# Fitting a minibinder to the loops of a nitroreductase

The starting design was a 66-residue, three-helix minibinder set against the loops of a nitroreductase from the Terrabacteria group.

Target: MNFLSMTKARYSVRKFSADPVEPERLDRILEAARNAPTAHNNQPQRIFVMQSPEALAIVDACTRGRFGAPVVLILCYDANESWKRKDGYDSGEVDLGIIGTHIMFEAVEQGLGTCWIAMFKPEEVRLRLSLPDHINPIAMMPIGHPAPDAEPYQFHDQRRLLADTVIRK

Starting design: SRLSAEESAELIAEMREDFRRRQRRFGVTDDDAADAMFDDAVRWFARQNGDSDDPELLALLFYGDN

In silico complex, binder last:
Amino acid sequence: MNFLSMTKARYSVRKFSADPVEPERLDRILEAARNAPTAHNNQPQRIFVMQSPEALAIVDACTRGRFGAPVVLILCYDANESWKRKDGYDSGEVDLGIIGTHIMFEAVEQGLGTCWIAMFKPEEVRLRLSLPDHINPIAMMPIGHPAPDAEPYQFHDQRRLLADTVIRK
Amino acid sequence: SRLSAEESAELIAEMREDFRRRQRRFGVTDDDAADAMFDDAVRWFARQNGDSDDPELLALLFYGDN
Repeated sequence: MNFLSMTKARYSVRKFSADPVEPERLDRILEAARNAPTAHNNQPQRIFVMQSPEALAIVDACTRGRFGAPVVLILCYDANESWKRKDGYDSGEVDLGIIGTHIMFEAVEQGLGTCWIAMFKPEEVRLRLSLPDHINPIAMMPIGHPAPDAEPYQFHDQRRLLADTVIRK
Repeated sequence: SRLSAEESAELIAEMREDFRRRQRRFGVTDDDAADAMFDDAVRWFARQNGDSDDPELLALLFYGDN
């Protein structure tokens, strides 16, 4: 599948099989994350791989959105490492958004599904993982084989026209 | 759910109103038509994730990415 077709085919999987993720596939996904560009190449990401029963119980205490996935990535950035622009902008969240899209598309290439979860309890994550104050969780990402009857949200293909979002100068 | 009945009803009403506004961007200007689409999506989500009227779960659908 070419990349443009992949950008249409990817969808947020909200029903996962319990089948384990093959370690070599997860390794390729994490390698894709490592290759992502970051501001000033600072690479401020801290990715927690939640796979054990104990780790998944932590995920379930922090969100309703695991959807049965056997692996969840907690995407964090280290605020001591992220690039700061002089006007007060911090690149850490954008860096993790870029990294998250590399993860999503490598997961598709590996035949896996993902979902980007912004609705979680950050304070609960900090407490249960004993995160230092400078480590900021920004998303959880369930990863797994889609359930056999998983399907895209029925309005997945509702996209605004290019003319509505692209401004040509 | 730890939401009160009032909080749950308010969240569902907010999601429905937000959904109506989003559908106008795609040419669905009849609120009854948008409401039917919203209700279909709720039924779809229940089939995927078990029968649920939990507004916190529904928010993961309506306010999440696709």

The binder's first helix laid Phe19 and Phe26 against target Phe155 and the stretch from Gln158 to Arg160. In the second, Trp44 covered target Glu151, Pro152 and Tyr153. The third helix and the tail met target Arg14, Arg64 and Phe67.

Every structure and verdict here came from computation, with nothing measured at the bench. Each round was compared with the incumbent, the best design up to that point.

## Round 1: L61A

L61A was predicted to destabilize the complex. Binder Leu61, in the third helix, had packed against target Arg14 and Tyr153. Alanine only grazed them, and binder Asn66 also lost its packing on that tyrosine. A methyl group was probably too short to fill the space.

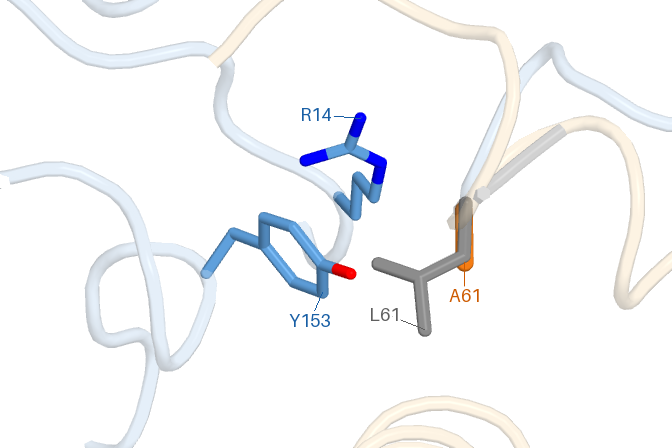
L61A beside target Arg14 and Tyr153, with the old side chain gray, the new one orange and the target blue. The close-ups each come from a single predicted structure, whose polar contacts are dashed; the description keeps to bonds found in a majority of the models.

## Round 2: A41F

With A41F, predicted affinity fell. Binder Ala41, in the second helix, had hardly reached the target, whereas phenylalanine packed on target Tyr153 and Phe155 and made a backbone hydrogen bond to Gln154. However, binder Leu61 left Tyr153, and Leu60 lost its hydrogen bond to target Arg14. The ring may have won its contacts by displacing its neighbors.

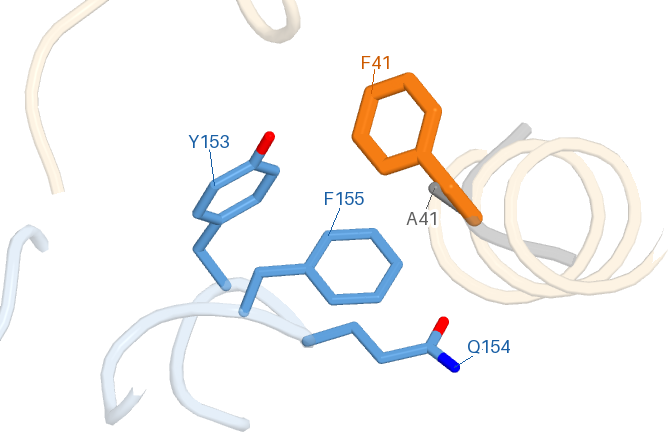
A41F with target Tyr153, Gln154 and Phe155.

## Round 3: Q23N, F26L, F45N and L60R

Together, Q23N, F26L, F45N and L60R ranked far worse. The incumbent had used Gln23 to hydrogen-bond with target Gln158, Phe26 to cover Gln158 through Arg160, and Leu60 to pack on Arg64, Gly65 and Phe67. The variant could not be placed reliably on the target, so its contacts were unknown and no one substitution could be blamed.

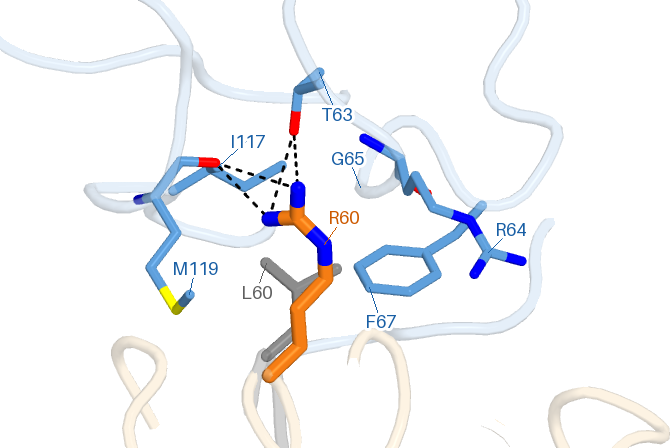
L60R near target Arg64, Gly65, Phe67, Ile117 and Met119.

## Round 4: G64L

G64L lowered predicted affinity. Gly64, in the binder's tail, had only brushed target Arg14, while leucine packed on Arg14, Phe67 and Ile117. In exchange, binder Leu60 lost its hydrogen bond to that arginine and Leu61 its packing there, though Leu61 gained a backbone bond. Perhaps the tail needed glycine's small size or flexibility.

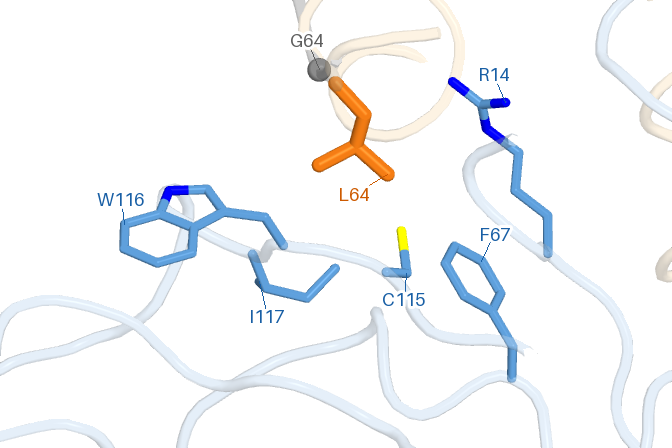
G64L among target Arg14, Phe67, Trp116 and Ile117.

## Round 5: Q23T, F26E, R47K and N66F

The combination of Q23T, F26E, R47K and N66F ranked worse. Binder Thr23 lost the hydrogen bond to target Gln158, and Glu26 kept only Gln158 of the phenylalanine's partners. Lys47, like the arginine before it, scarcely met the target. Binder Phe66 abandoned target Tyr153 and His156 for Trp116 and Ala118, rearranging the tail. The cost could not be divided among these substitutions.

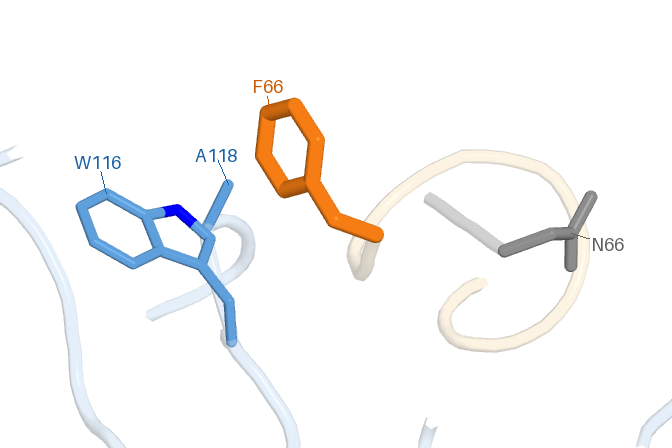
N66F with target Trp116 and Ala118, the old binder overlaid on the new pose.

## Round 6: L60P

L60P was predicted to destabilize the complex. Binder Leu60 had packed on target Arg64, Gly65 and Phe67 while its backbone hydrogen-bonded to Arg14. Proline retained only Phe67. Its short ring and tendency to distort helices could both have contributed.

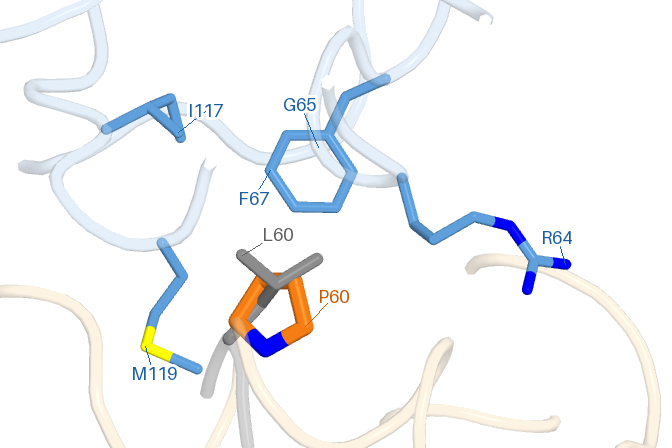
L60P facing target Arg64, Gly65, Phe67, Ile117 and Met119.

## Round 7: F26R

Predicted affinity dropped with F26R. The binder's new arginine packed on target Gln158 and hydrogen-bonded to it, but gave up Arg159 and Arg160. An aromatic face can lie along arginine side chains, and neither charged replacement, glutamate earlier or arginine here, reproduced that coverage.

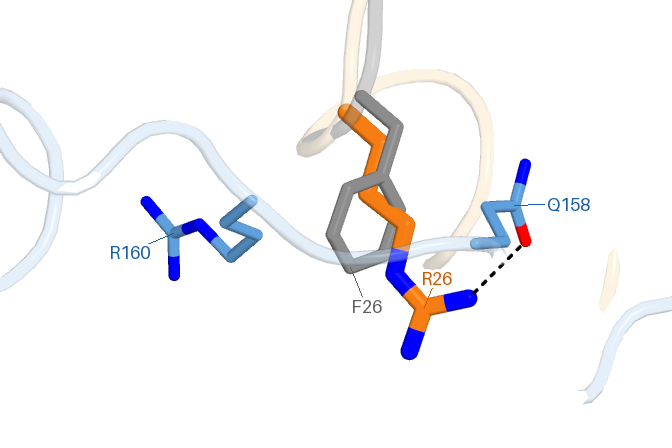
F26R with target Gln158 and Arg160, the old binder overlaid on the new pose.

## Round 8: L61S

L61S ranked below the incumbent. Like alanine, serine fell short of packing on target Arg14 and Tyr153, and binder Asp65 also lost its backbone bonds to target Ser12 and Arg14. Both small replacements suggested that leucine's nonpolar bulk mattered.

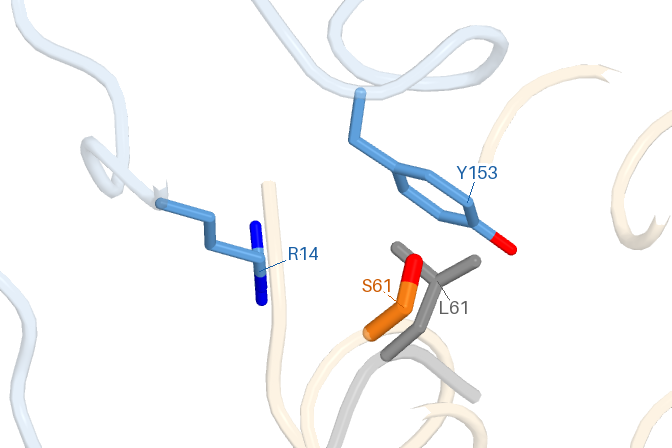
L61S beside target Arg14 and Tyr153.

## Round 9: N49Q

N49Q was predicted to stabilize the complex. Binder Asn49, in the second helix, had been just within reach of target Arg14 and Phe67. Glutamine hydrogen-bonded to the Arg14 backbone and packed on Phe67, while binder Phe45 settled against Arg14. One extra methylene apparently gave the amide the length it needed. This design became the incumbent.

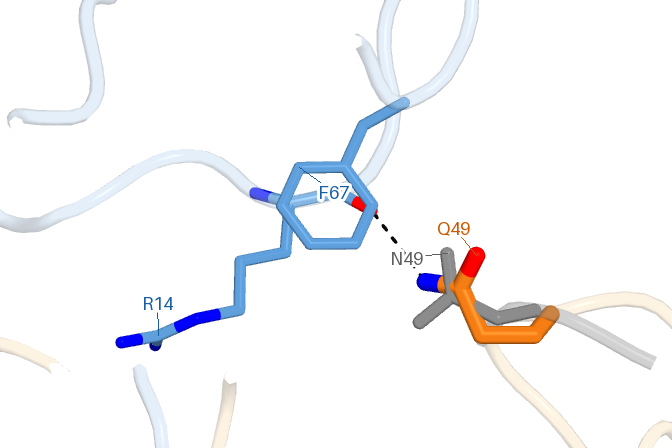
N49Q with target Arg14 and Phe67.

## Round 10: S1G

S1G left predicted affinity essentially unchanged. Neither serine nor glycine at the binder's N-terminus held a lasting contact with the target, and the incumbent stayed.

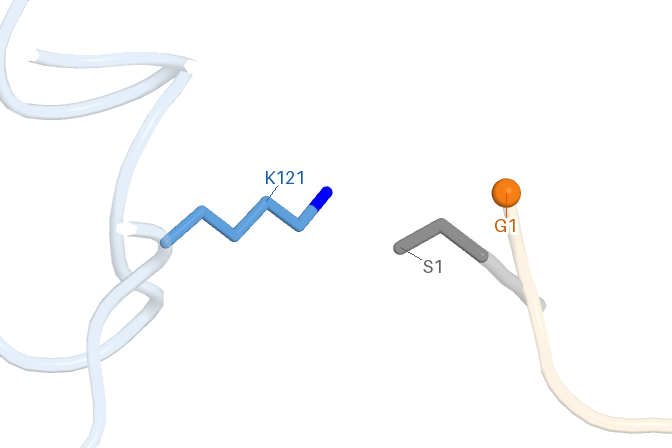
S1G shown with target Lys121.

## Round 11: S1R

S1R ranked about level with the incumbent and was not kept. Even a long, charged side chain found no steady partner, suggesting that this end of the binder lay outside the interface.

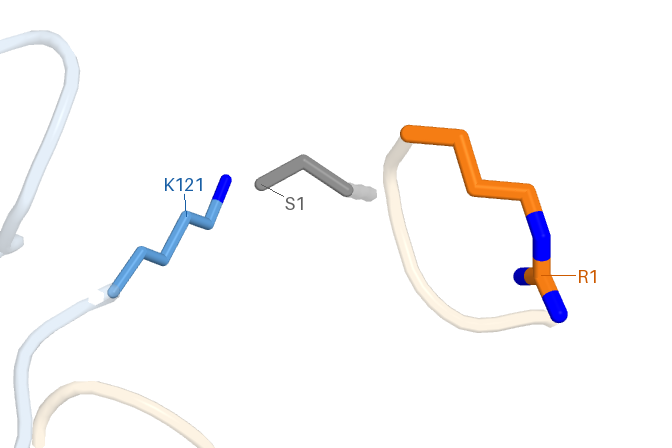
S1R shown with target Lys121.

## Round 12: A41G

With A41G, the design ranked worse. Glycine lost alanine's faint touch on target Phe155, and binder Phe45 and Leu60 lost packing on target Arg14 and Met119, respectively. Glycine tends to loosen helices. Since phenylalanine had also ranked worse, the position seemed to suit a small, helix-friendly residue.

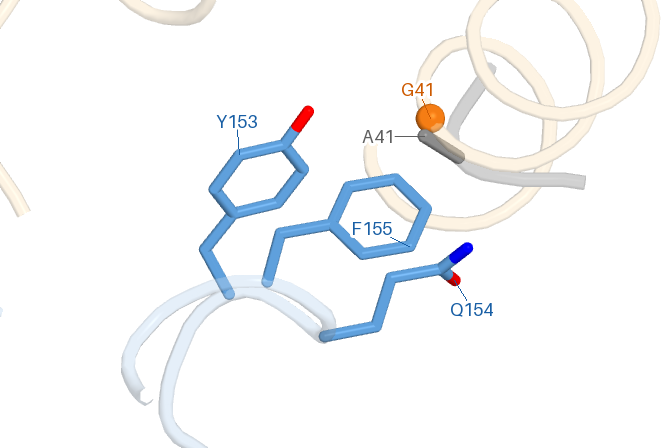
A41G with target Tyr153, Gln154 and Phe155.

## Round 13: D54E

D54E made no appreciable difference to predicted affinity. Either acid in this binder loop formed a salt bridge with target Arg64, so charge probably counted for more than length. The incumbent kept Asp54.

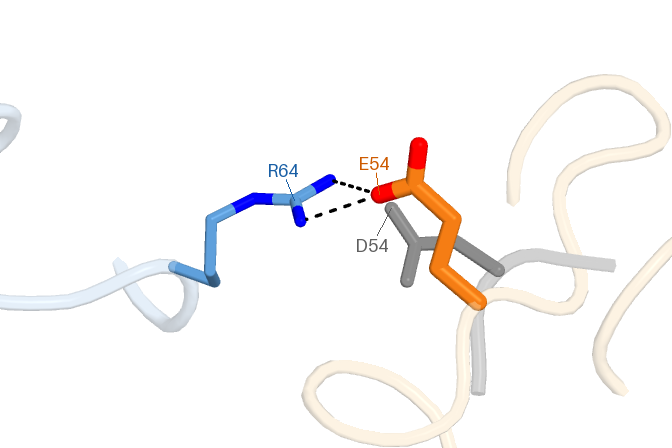
D54E beside target Arg64.

## Round 14: D65F

Predicted affinity rose with D65F. Binder Asp65 had held target Ser12 and Arg14 through its backbone. Phenylalanine preserved those hydrogen bonds and added packing on target Trp116, while binder Phe45 gained contact with target Phe67. The side chain was apparently free to take on aromatic packing, and the substitution was carried forward.

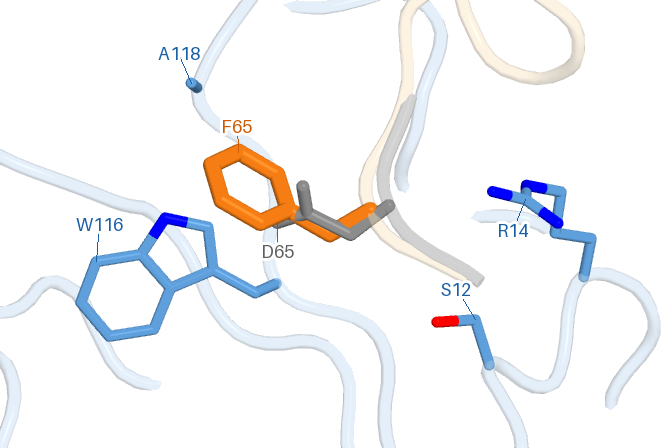
D65F among target Ser12, Arg14, Trp116 and Ala118.

## Round 15: R21E, R25Y, S52D and Y63W

As a group, R21E, R25Y, S52D and Y63W were predicted to stabilize the complex. Binder Arg25 had put a positive charge near target Arg160, and tyrosine replaced that likely repulsion with packing. Binder Asp52 formed a salt bridge to target Arg64, which serine had not engaged, although Glu56 lost its own. Binder Trp63 packed on target Met119, which tyrosine had only skimmed. Position 21 stayed clear of the target.

All four entered the incumbent, with their individual contributions unresolved.

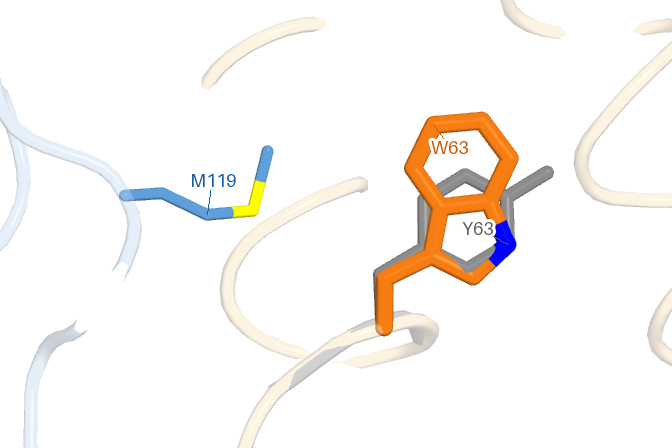
Y63W beside target Met119.

## Round 16: F45E

F45E reduced predicted affinity. Binder Phe45 had packed on target Arg14 and Phe67, whereas glutamate turned toward Tyr153 and the backbone of Gln154. Binder Trp44 also lost its hydrogen bond to target Glu151 and its packing on Pro152 and Tyr153. The new contacts apparently could not make up for what both aromatic rings had supplied.

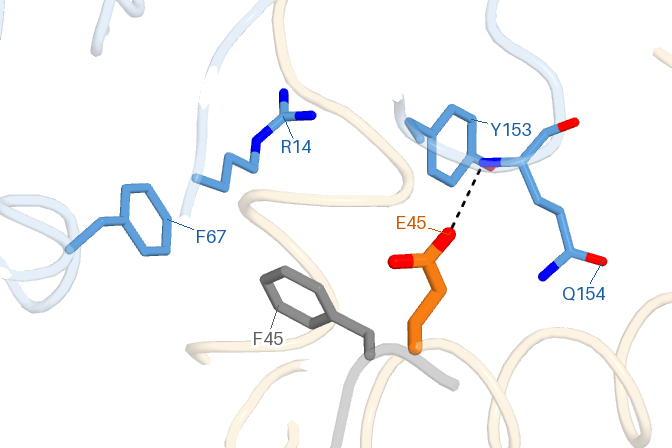
F45E with target Arg14, Phe67, Tyr153 and Gln154.

## Round 17: S1G, Q48R, D52P and N66D

The set of S1G, Q48R, D52P and N66D ranked worse. Binder Arg48 added a salt bridge to target Glu151, and Asp66 turned a hydrogen bond with target Arg14 into another. Binder Pro52 lost the bridge to target Arg64, but Glu56 regained one, and Gly1 remained out of contact. These contacts did not explain the decline, and only S1G had been tried alone, with a neutral result.

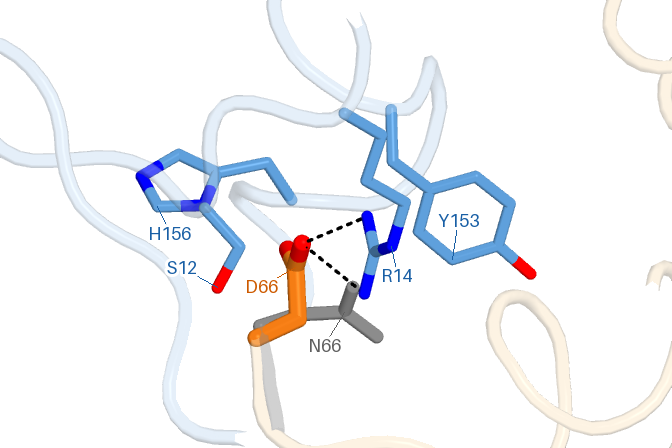
N66D among target Ser12, Arg14, Tyr153 and His156.

## What the target wanted

The best design was the incumbent from round 15, carrying R21E, R25Y, N49Q, S52D, Y63W and D65F. It ranked far better than the start, with a confidently predicted interface.

Its sequence: SRLSAEESAELIAEMREDFRERQRYFGVTDDDAADAMFDDAVRWFARQQGDDDDPELLALLFWGFN

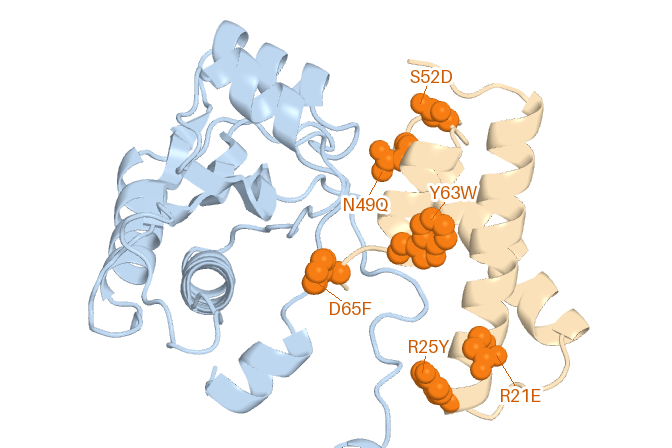
The final complex, with the target pale blue, the binder pale orange and side chains that differ from the start as orange spheres.

The predictions favored nonpolar side chains laid across the target's arginines and aromatic rings. Binder Phe26 covered target Gln158 through Arg160, and Trp44 covered Glu151 through Tyr153. Binder Phe45, Leu60 and Leu61 packed around target Arg14, Arg64, Phe67 and Tyr153, while Phe65 reached Trp116. Binder Tyr25 and Trp63 extended this pattern, though they were supported only as part of a group.

Among polar positions, the models favored glutamine at binder position 49, long enough to reach the target's Arg14 backbone. They accepted either acid at 54, facing target Arg64, and the best design kept the tail's backbone hydrogen bonds.

The predictions argued against charge at binder positions 26 and 45, proline at 60, small side chains at 61, and bulk in place of Ala41 or Gly64, as well as glycine at 41. Added contacts tended to help when the existing ones stayed in place.